# Reading a minibinder's interface with a DNA polymerase III chi family protein

The target is a DNA polymerase III subunit chi family protein from Sutterellaceae, possibly just one domain of it.

Target sequence: MIQNIDYDKISVMSDLAFHTGVENRFKYACLAMRKAQRLNMSACVLLETDDELRRFDNMLWAFEPTSFIPHGRPNTPDMQRGGVALSTHAADLPGAELLVLLTHGAPIDTKALMERFPKIIDIVGRDDPELTEGRHRYVAYKRQGIEPTVVKRG

The starting design is a minibinder of 66 residues: GMNPLTEKGKKFLEDFRKKYPEFKNILNYLETLLRSGDIKFVRERVEKIAKNHLKPLIELFEKYFG

Folding the sequences together gives this model.
Amino acid sequence: MIQNIDYDKISVMSDLAFHTGVENRFKYACLAMRKAQRLNMSACVLLETDDELRRFDNMLWAFEPTSFIPHGRPNTPDMQRGGVALSTHAADLPGAELLVLLTHGAPIDTKALMERFPKIIDIVGRDDPELTEGRHRYVAYKRQGIEPTVVKRG
Amino acid sequence: GMNPLTEKGKKFLEDFRKKYPEFKNILNYLETLLRSGDIKFVRERVEKIAKNHLKPLIELFEKYFG
Repeated sequence: MIQNIDYDKISVMSDLAFHTGVENRFKYACLAMRKAQRLNMSACVLLETDDELRRFDNMLWAFEPTSFIPHGRPNTPDMQRGGVALSTHAADLPGAELLVLLTHGAPIDTKALMERFPKIIDIVGRDDPELTEGRHRYVAYKRQGIEPTVVKRG
Repeated sequence: GMNPLTEKGKKFLEDFRKKYPEFKNILNYLETLLRSGDIKFVRERVEKIAKNHLKPLIELFEKYFG
């Protein structure tokens, strides 16, 4: 039964993808949420600080009204029909098909996150300090035994 | 849980659809919130949408919900 399964699909479904060369991480994440919505995929975003969460939240509120993306903190009515959950604490996030990382450092237990989220996207800005931070996250993932799939966007 | 729409909710959504047919995602979102039954929460979100996109939405909401 398993021999007909595409092993590349299985790897991608349990994969951390490293999207590099991105000009604006927050704008790219908004576009990723738009794509997730169009694909009817549940999604979460992990941010580093409350200030950055508020900035990203405001960005989503202002984002393309014809592609409006319901979003909010966990356990609000926004989450009833697949709204995007935003948090600075991974433990507070609900289960979802996609997690987008907008952190500075790598999450302490990224492997545990990969067990909870079939697909994780880590967005790497093309300029410093985001470029250097991304390189440090890449090393941290490798030290945890994770081999990120690199997707070049710029 | 989701509740049936009230008559006010149905009329609001119908007027929204007629006035803003290109904003189907916002329409669907507002329906979801109205079915939660928490009108104060819906008003807060209408205010956010109005501030960012559809300023007249506040007046439309107040027509039906005060």

All structures and outcomes here come from a computer model, and none has been verified by experiment.

The binder lies across a target helix carrying Trp61 and Ala62, and across loops that include Pro65, Thr66, Phe68, Pro77, Asp78 and Arg81. Its helix 3 lines up along Trp61, while helix 2 stretches from Phe68 toward Arg81. Binder loop residues touch Pro65, Thr66 and Arg81. Each design below mutates the running best and is compared with it.

## The edges of the interface

What does N52L, in the binder's helix 3, do to the starting design?

Prediction: the design binds more tightly and becomes the running best. Asn52 touched the target's Trp61 and Ala62. Leucine keeps only Trp61, and the binder's Leu33 loses contact with target Pro77. The gain may lie in the quality of the packing, since a nonpolar side chain suits an indole ring and costs less to take out of water than an amide.

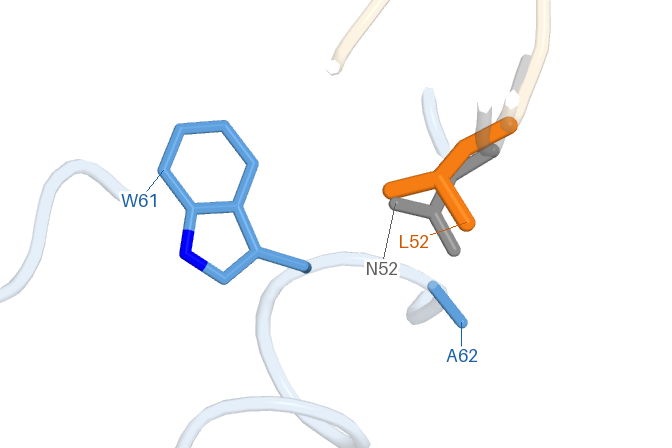
N52L beside target Trp61 and Ala62, with the old side chain in gray, the new one in orange and target residues in blue. Each close-up shows one of several predicted models, with close polar atoms joined by dashes; the text follows the consensus of the predictions, so the two can differ.

What about M2F, near the binder's N-terminus?

Prediction: binding is about the same, so Met2 stays. In the running best, methionine only grazes the target's Gln80 and Arg81. Phenylalanine rests against Arg81, but this peripheral contact apparently adds little.

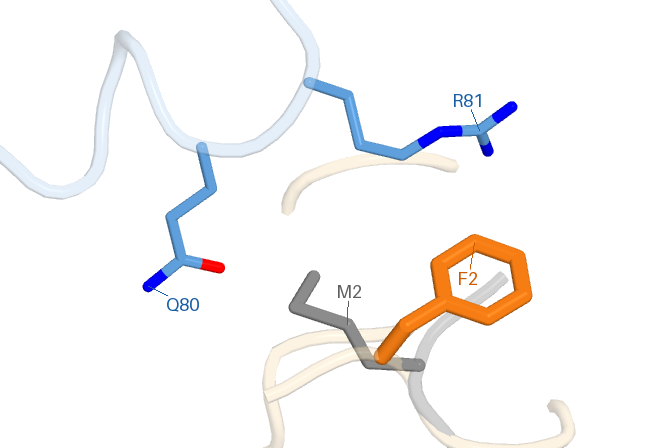
M2F with target Gln80 and Arg81.

## Around Trp61 and the neighboring loops

How does R45A, in helix 3, fare?

Prediction: binding is far weaker. Arg45 lay against the target's Trp61 and formed a salt bridge with Asp78. With alanine, the model cannot place the binder reliably. A methyl group has neither the reach nor the charge of arginine, and either loss could matter.

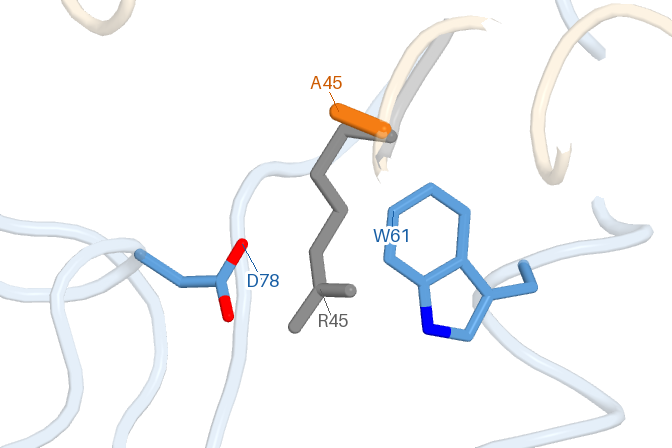
R45A laid onto the earlier design's pose, with target Trp61 and Asp78.

What happens with E22I, in the loop before helix 2?

Prediction: this design binds much more weakly. Glu22 rested on the target's Thr66, and the isoleucine variant has no dependable pose. That modest contact does not explain so large a drop. Perhaps a hydrophobic, beta-branched residue disturbs the shape of the loop.

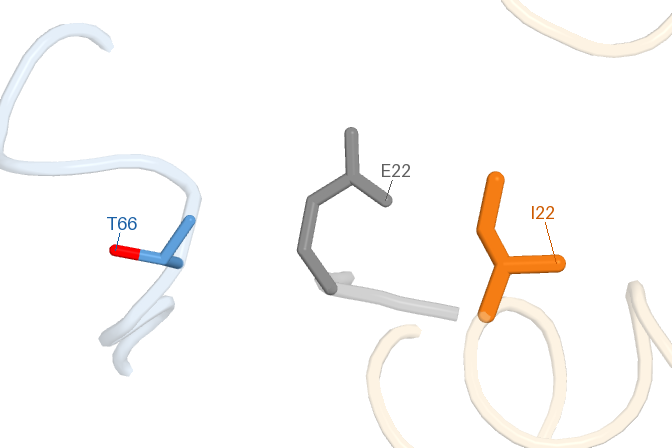
E22I laid onto the earlier design's pose, with target Thr66.

Moving into helix 2, what does Y29M do?

Prediction: it makes binding far weaker. Tyr29 packed against the target's Trp61, Phe68 and Pro70 and hydrogen-bonded to Asp78. Methionine keeps Trp61 and Phe68 but loses the others. Elsewhere, binder Leu33 regains target Pro77, and binder Lys48 reaches target Asp57 and Asn58, without making up the difference. The site seems to suit a broad ring with a hydroxyl at its tip.

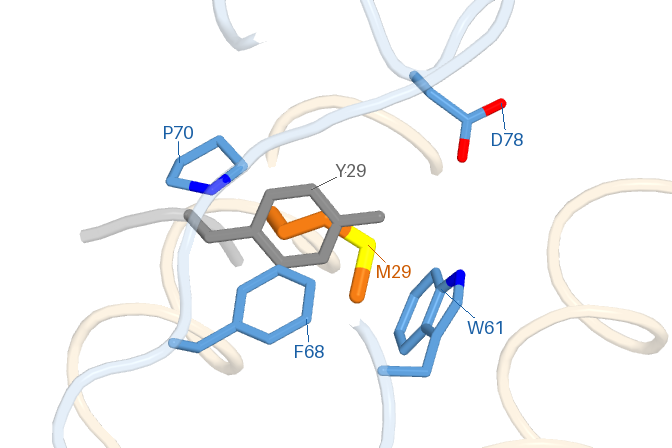
Y29M with target Trp61, Phe68, Pro70 and Asp78.

And H53N, back in helix 3?

Prediction: the design binds far more weakly. His53 hydrogen-bonded to the backbone of target Trp61 and touched Ala62 and Pro65. Asparagine keeps that bond and Pro65 but loses Ala62. The binder's Ile26 and Tyr29 also slip off Pro65 and Pro70 respectively, although Leu33 and Lys48 gain the same contacts as with Y29M. The hydrogen bond alone appears insufficient without the ring's packing.

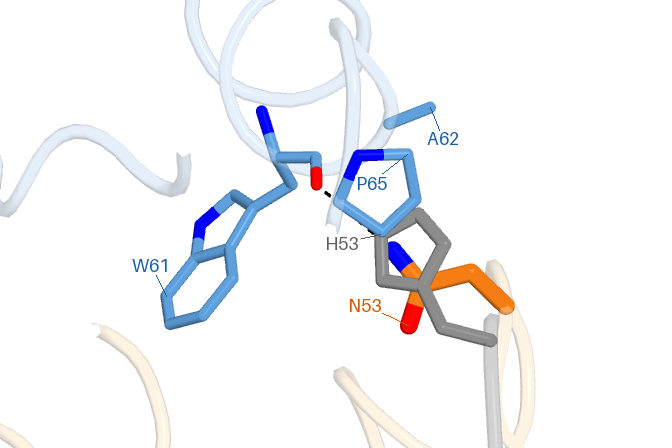
H53N with target Trp61, Ala62 and Pro65.

What follows from I49V, one helical turn earlier?

Prediction: much weaker binding. Ile49 packed against the target's Trp61, whereas valine, one carbon smaller, hardly reaches it. The mutation probably leaves a gap beside the indole.

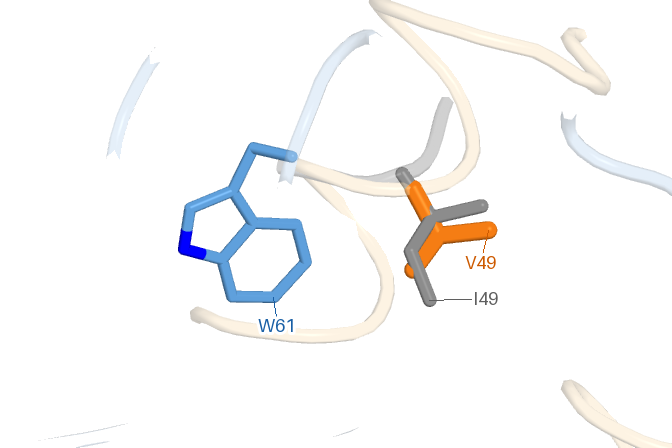
I49V with target Trp61.

How does the binder respond to R45T?

Prediction: it binds far more weakly, and no reliable pose emerges. Threonine can form hydrogen bonds, but it is short and neutral, so it is unlikely to replace arginine's link between the target's Trp61 and Asp78.

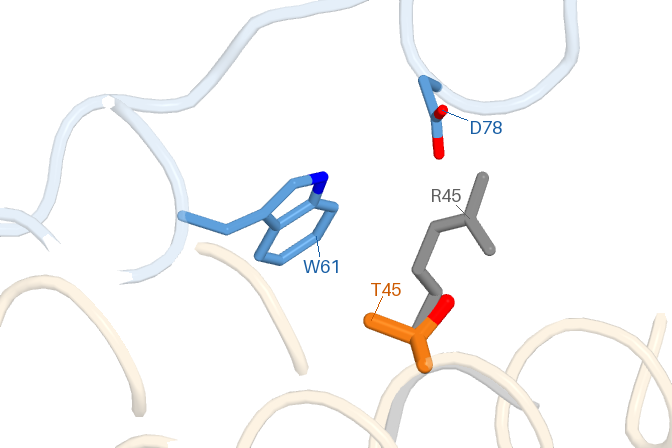
R45T with target Trp61 and Asp78.

What does H53M bring?

Prediction: binding is much weaker, with the binder's placement left uncertain. Methionine offers bulk, but its side chain cannot donate histidine's hydrogen bond to the backbone of target Trp61. Together with H53N, this suggests that the position needs both a donor and a well-fitting shape.

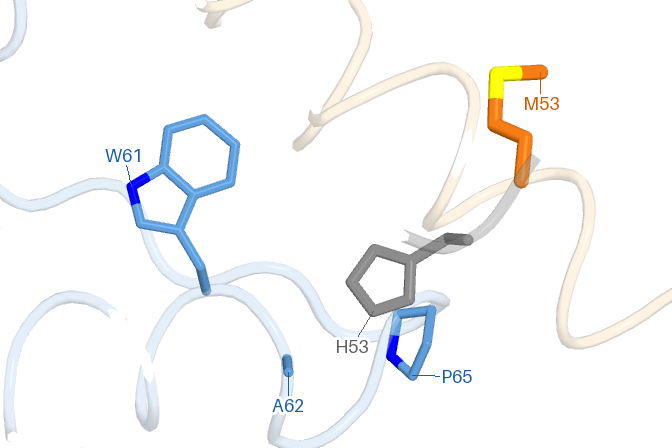
H53M with target Trp61, Ala62 and Pro65.

## The loop facing Pro65 and Thr66

What is the effect of F23Y in this binder loop?

Prediction: binding hardly changes, and Phe23 is kept. Both rings sit against the target's Pro65 and Thr66. The added hydroxyl picks up no new partner on the target.

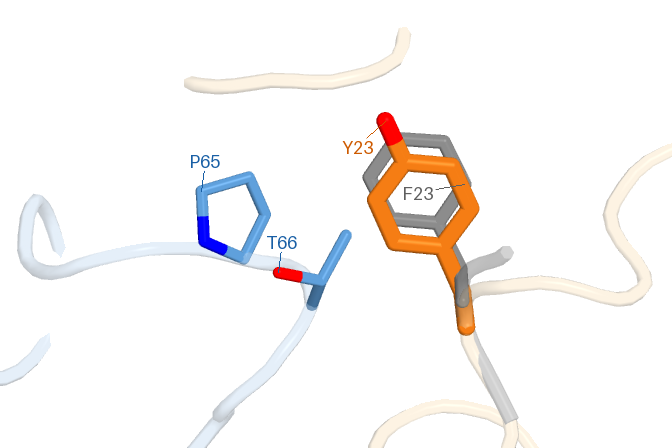
F23Y with target Pro65 and Thr66.

Next door, how does E22Q compare?

Prediction: the design binds about as well as the running best, which keeps Glu22. Glutamine touches the target's Thr66 just as glutamate did. The negative charge therefore looks dispensable, and its loss is unlikely to explain the result with isoleucine.

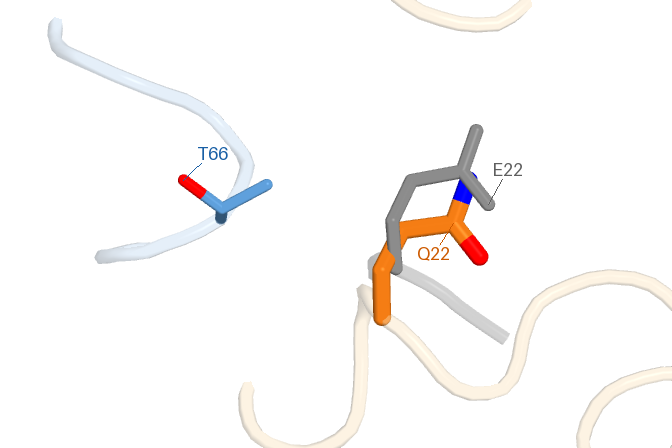
E22Q with target Thr66.

## Helix 3 near Asp57 and Asn58

Where does K48E lead?

Prediction: to far weaker binding, with no trustworthy pose. In the running best, Lys48 packs against the target's Trp61, and in some variants it also pairs with Asp57. Glutamate plausibly brings a repelling charge close to that aspartate.

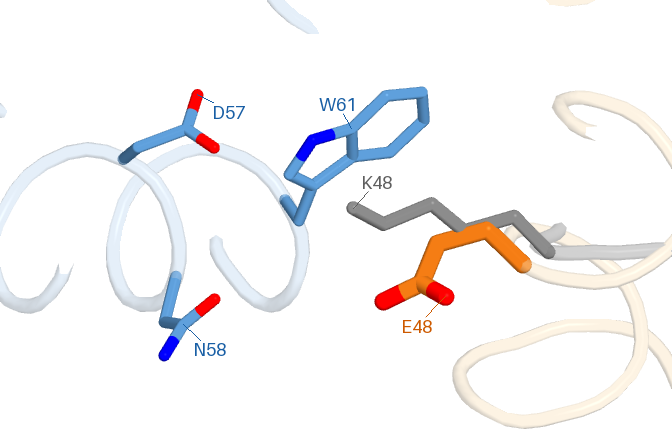
K48E with target Asp57, Asn58 and Trp61.

What about K48M at the same position?

Prediction: the design binds more weakly. Methionine keeps lysine's contact with target Trp61. Elsewhere, binder Glu31 gains a salt bridge with target Arg81 and Leu33 regains Pro77, while Ile26 loses Pro65. Packing on the indole seems to be only part of lysine's role, with its positive charge supplying the rest.

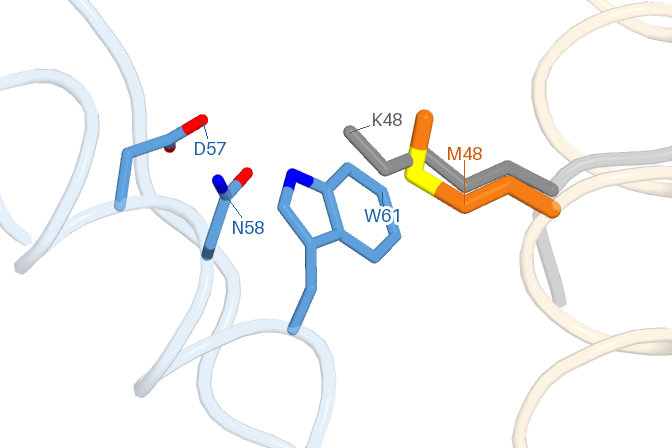
K48M with target Asp57, Asn58 and Trp61.

And K48H?

Prediction: binding is weaker here as well. Histidine also touches the target's Trp61, but it is shorter than lysine and mostly uncharged at neutral pH. The series fits an electrostatic reading: near target Asp57, positive is best, neutral is worse and negative is worst.

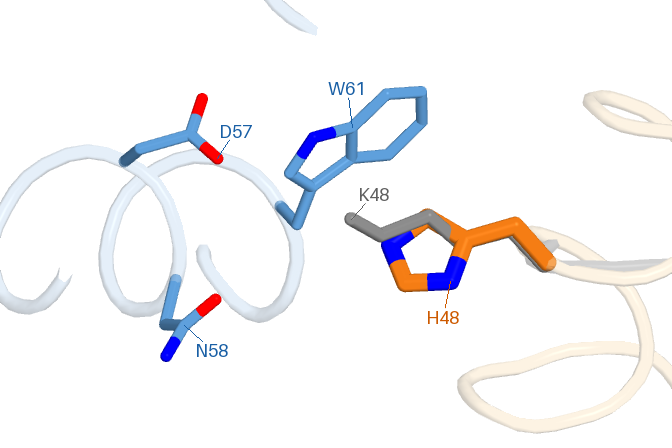
K48H with target Asp57, Asn58 and Trp61.

## From Pro77 across to Thr66

What does S36Q do at the far end of helix 2?

Prediction: it tightens binding, and the running best now carries N52L+S36Q. Ser36 only brushed the target's Gln80. Glutamine packs against Pro77 and Gln80 and hydrogen-bonds to the Pro77 backbone. Its extra length appears to bring a polar group within reach of this loop.

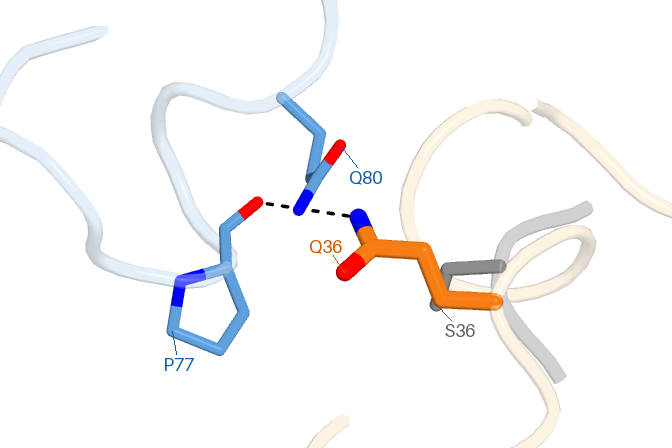
S36Q with target Pro77 and Gln80.

Returning to helix 3, how does R45N fare?

Prediction: the design binds far more weakly. As with alanine and threonine, the model finds no convincing pose. A short amide presumably cannot both cover the target's Trp61 and pair with Asp78. Because every replacement tried is both shorter and neutral, length and charge cannot be separated.

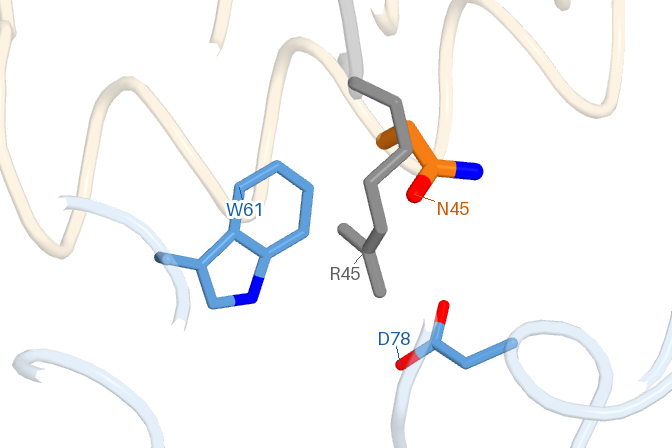
R45N with target Trp61 and Asp78.

What happens with L52F?

Prediction: binding is weaker, so Leu52 stays. Phenylalanine keeps leucine's contact with target Trp61 and adds Ala62, so the contacts alone do not explain the loss. The rigid ring may simply fit less comfortably. Asparagine also touched Ala62, and leucine does better than either.

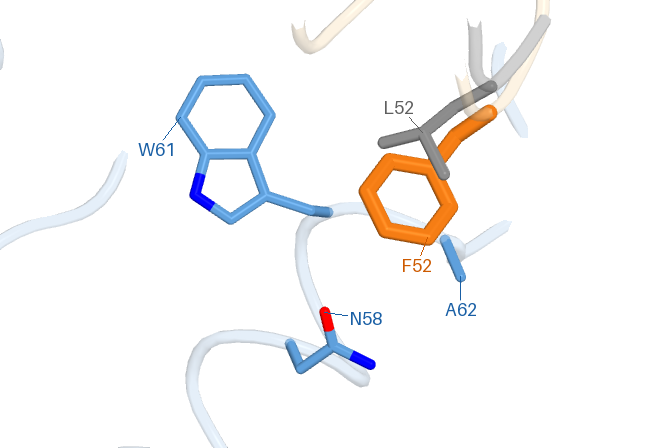
L52F with target Asn58, Trp61 and Ala62.

How does I49F, a turn away, compare?

Prediction: this design binds more tightly and takes over as the running best. Isoleucine touched the target's Trp61, while phenylalanine spans Trp61 and Pro65. The binder's Lys48 also gains a salt bridge with target Asp57 and a hydrogen bond to Asn58. The progression from valine through isoleucine to phenylalanine suggests a hydrophobic space that rewards fuller packing.

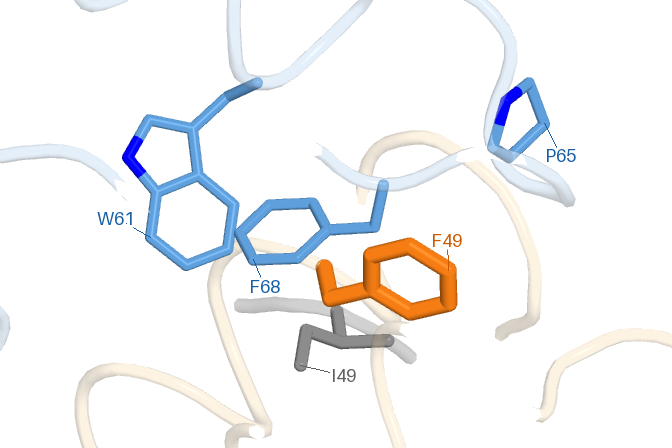
I49F with target Trp61, Pro65 and Phe68.

What does E22N do in the loop before helix 2?

Prediction: binding is essentially unchanged, and Glu22 remains. The shorter asparagine scarcely touches the target's Thr66, so glutamate's contact there seems to matter little. Glutamate, glutamine and asparagine all serve while isoleucine does not, which points to a need for polarity or for an accommodating loop shape.

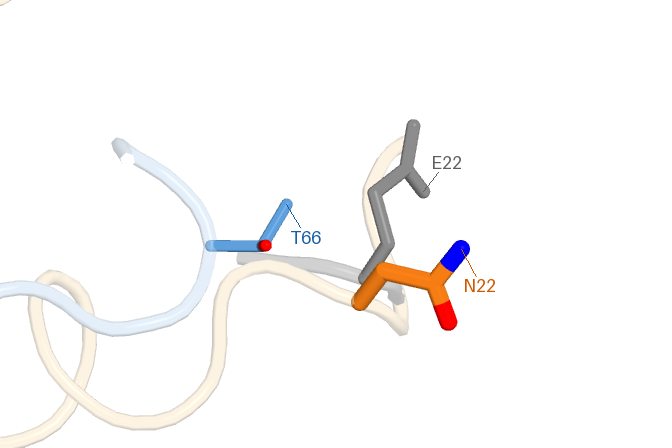
E22N with target Thr66.

## The whole interface

The best design overall carries S36Q+I49F+N52L. It is predicted to bind far more tightly than the starting design, and its interface is modelled with confidence.

Final sequence: GMNPLTEKGKKFLEDFRKKYPEFKNILNYLETLLRQGDIKFVRERVEKFAKLHLKPLIELFEKYFG

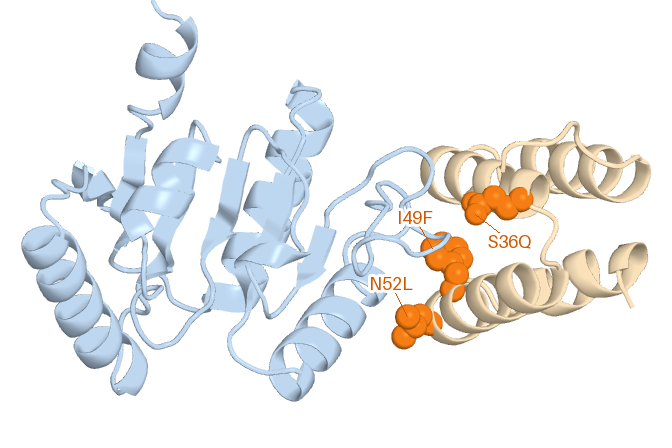
The final complex, with the target in pale blue, the binder in pale orange and the side chains that differ from the start as orange spheres.

What does this target want from a binder? The predictions favor close packing around its Trp61, supported by well-placed polar contacts. On the binder, that means a large hydrophobic ring at 49, reaching target Pro65, and a leucine at 52. Arg45 and Lys48 combine long side chains against the indole with positive charges for the target's Asp78 and Asp57 respectively. Binder Tyr29 and His53 each pair ring packing with a hydrogen bond, to Asp78 and to the Trp61 backbone. At the edge, a glutamine at 36 reaches the backbone of target Pro77.

Binder positions 2 and 23 tolerate the aromatic swaps tried, and 22 accepts several polar residues. The predictions argue against short neutral residues at 45, neutral or especially acidic residues at 48, and a smaller side chain at 49. They also disfavor giving up the polar rings at 29 and 53, and placing phenylalanine at 52 or isoleucine at 22.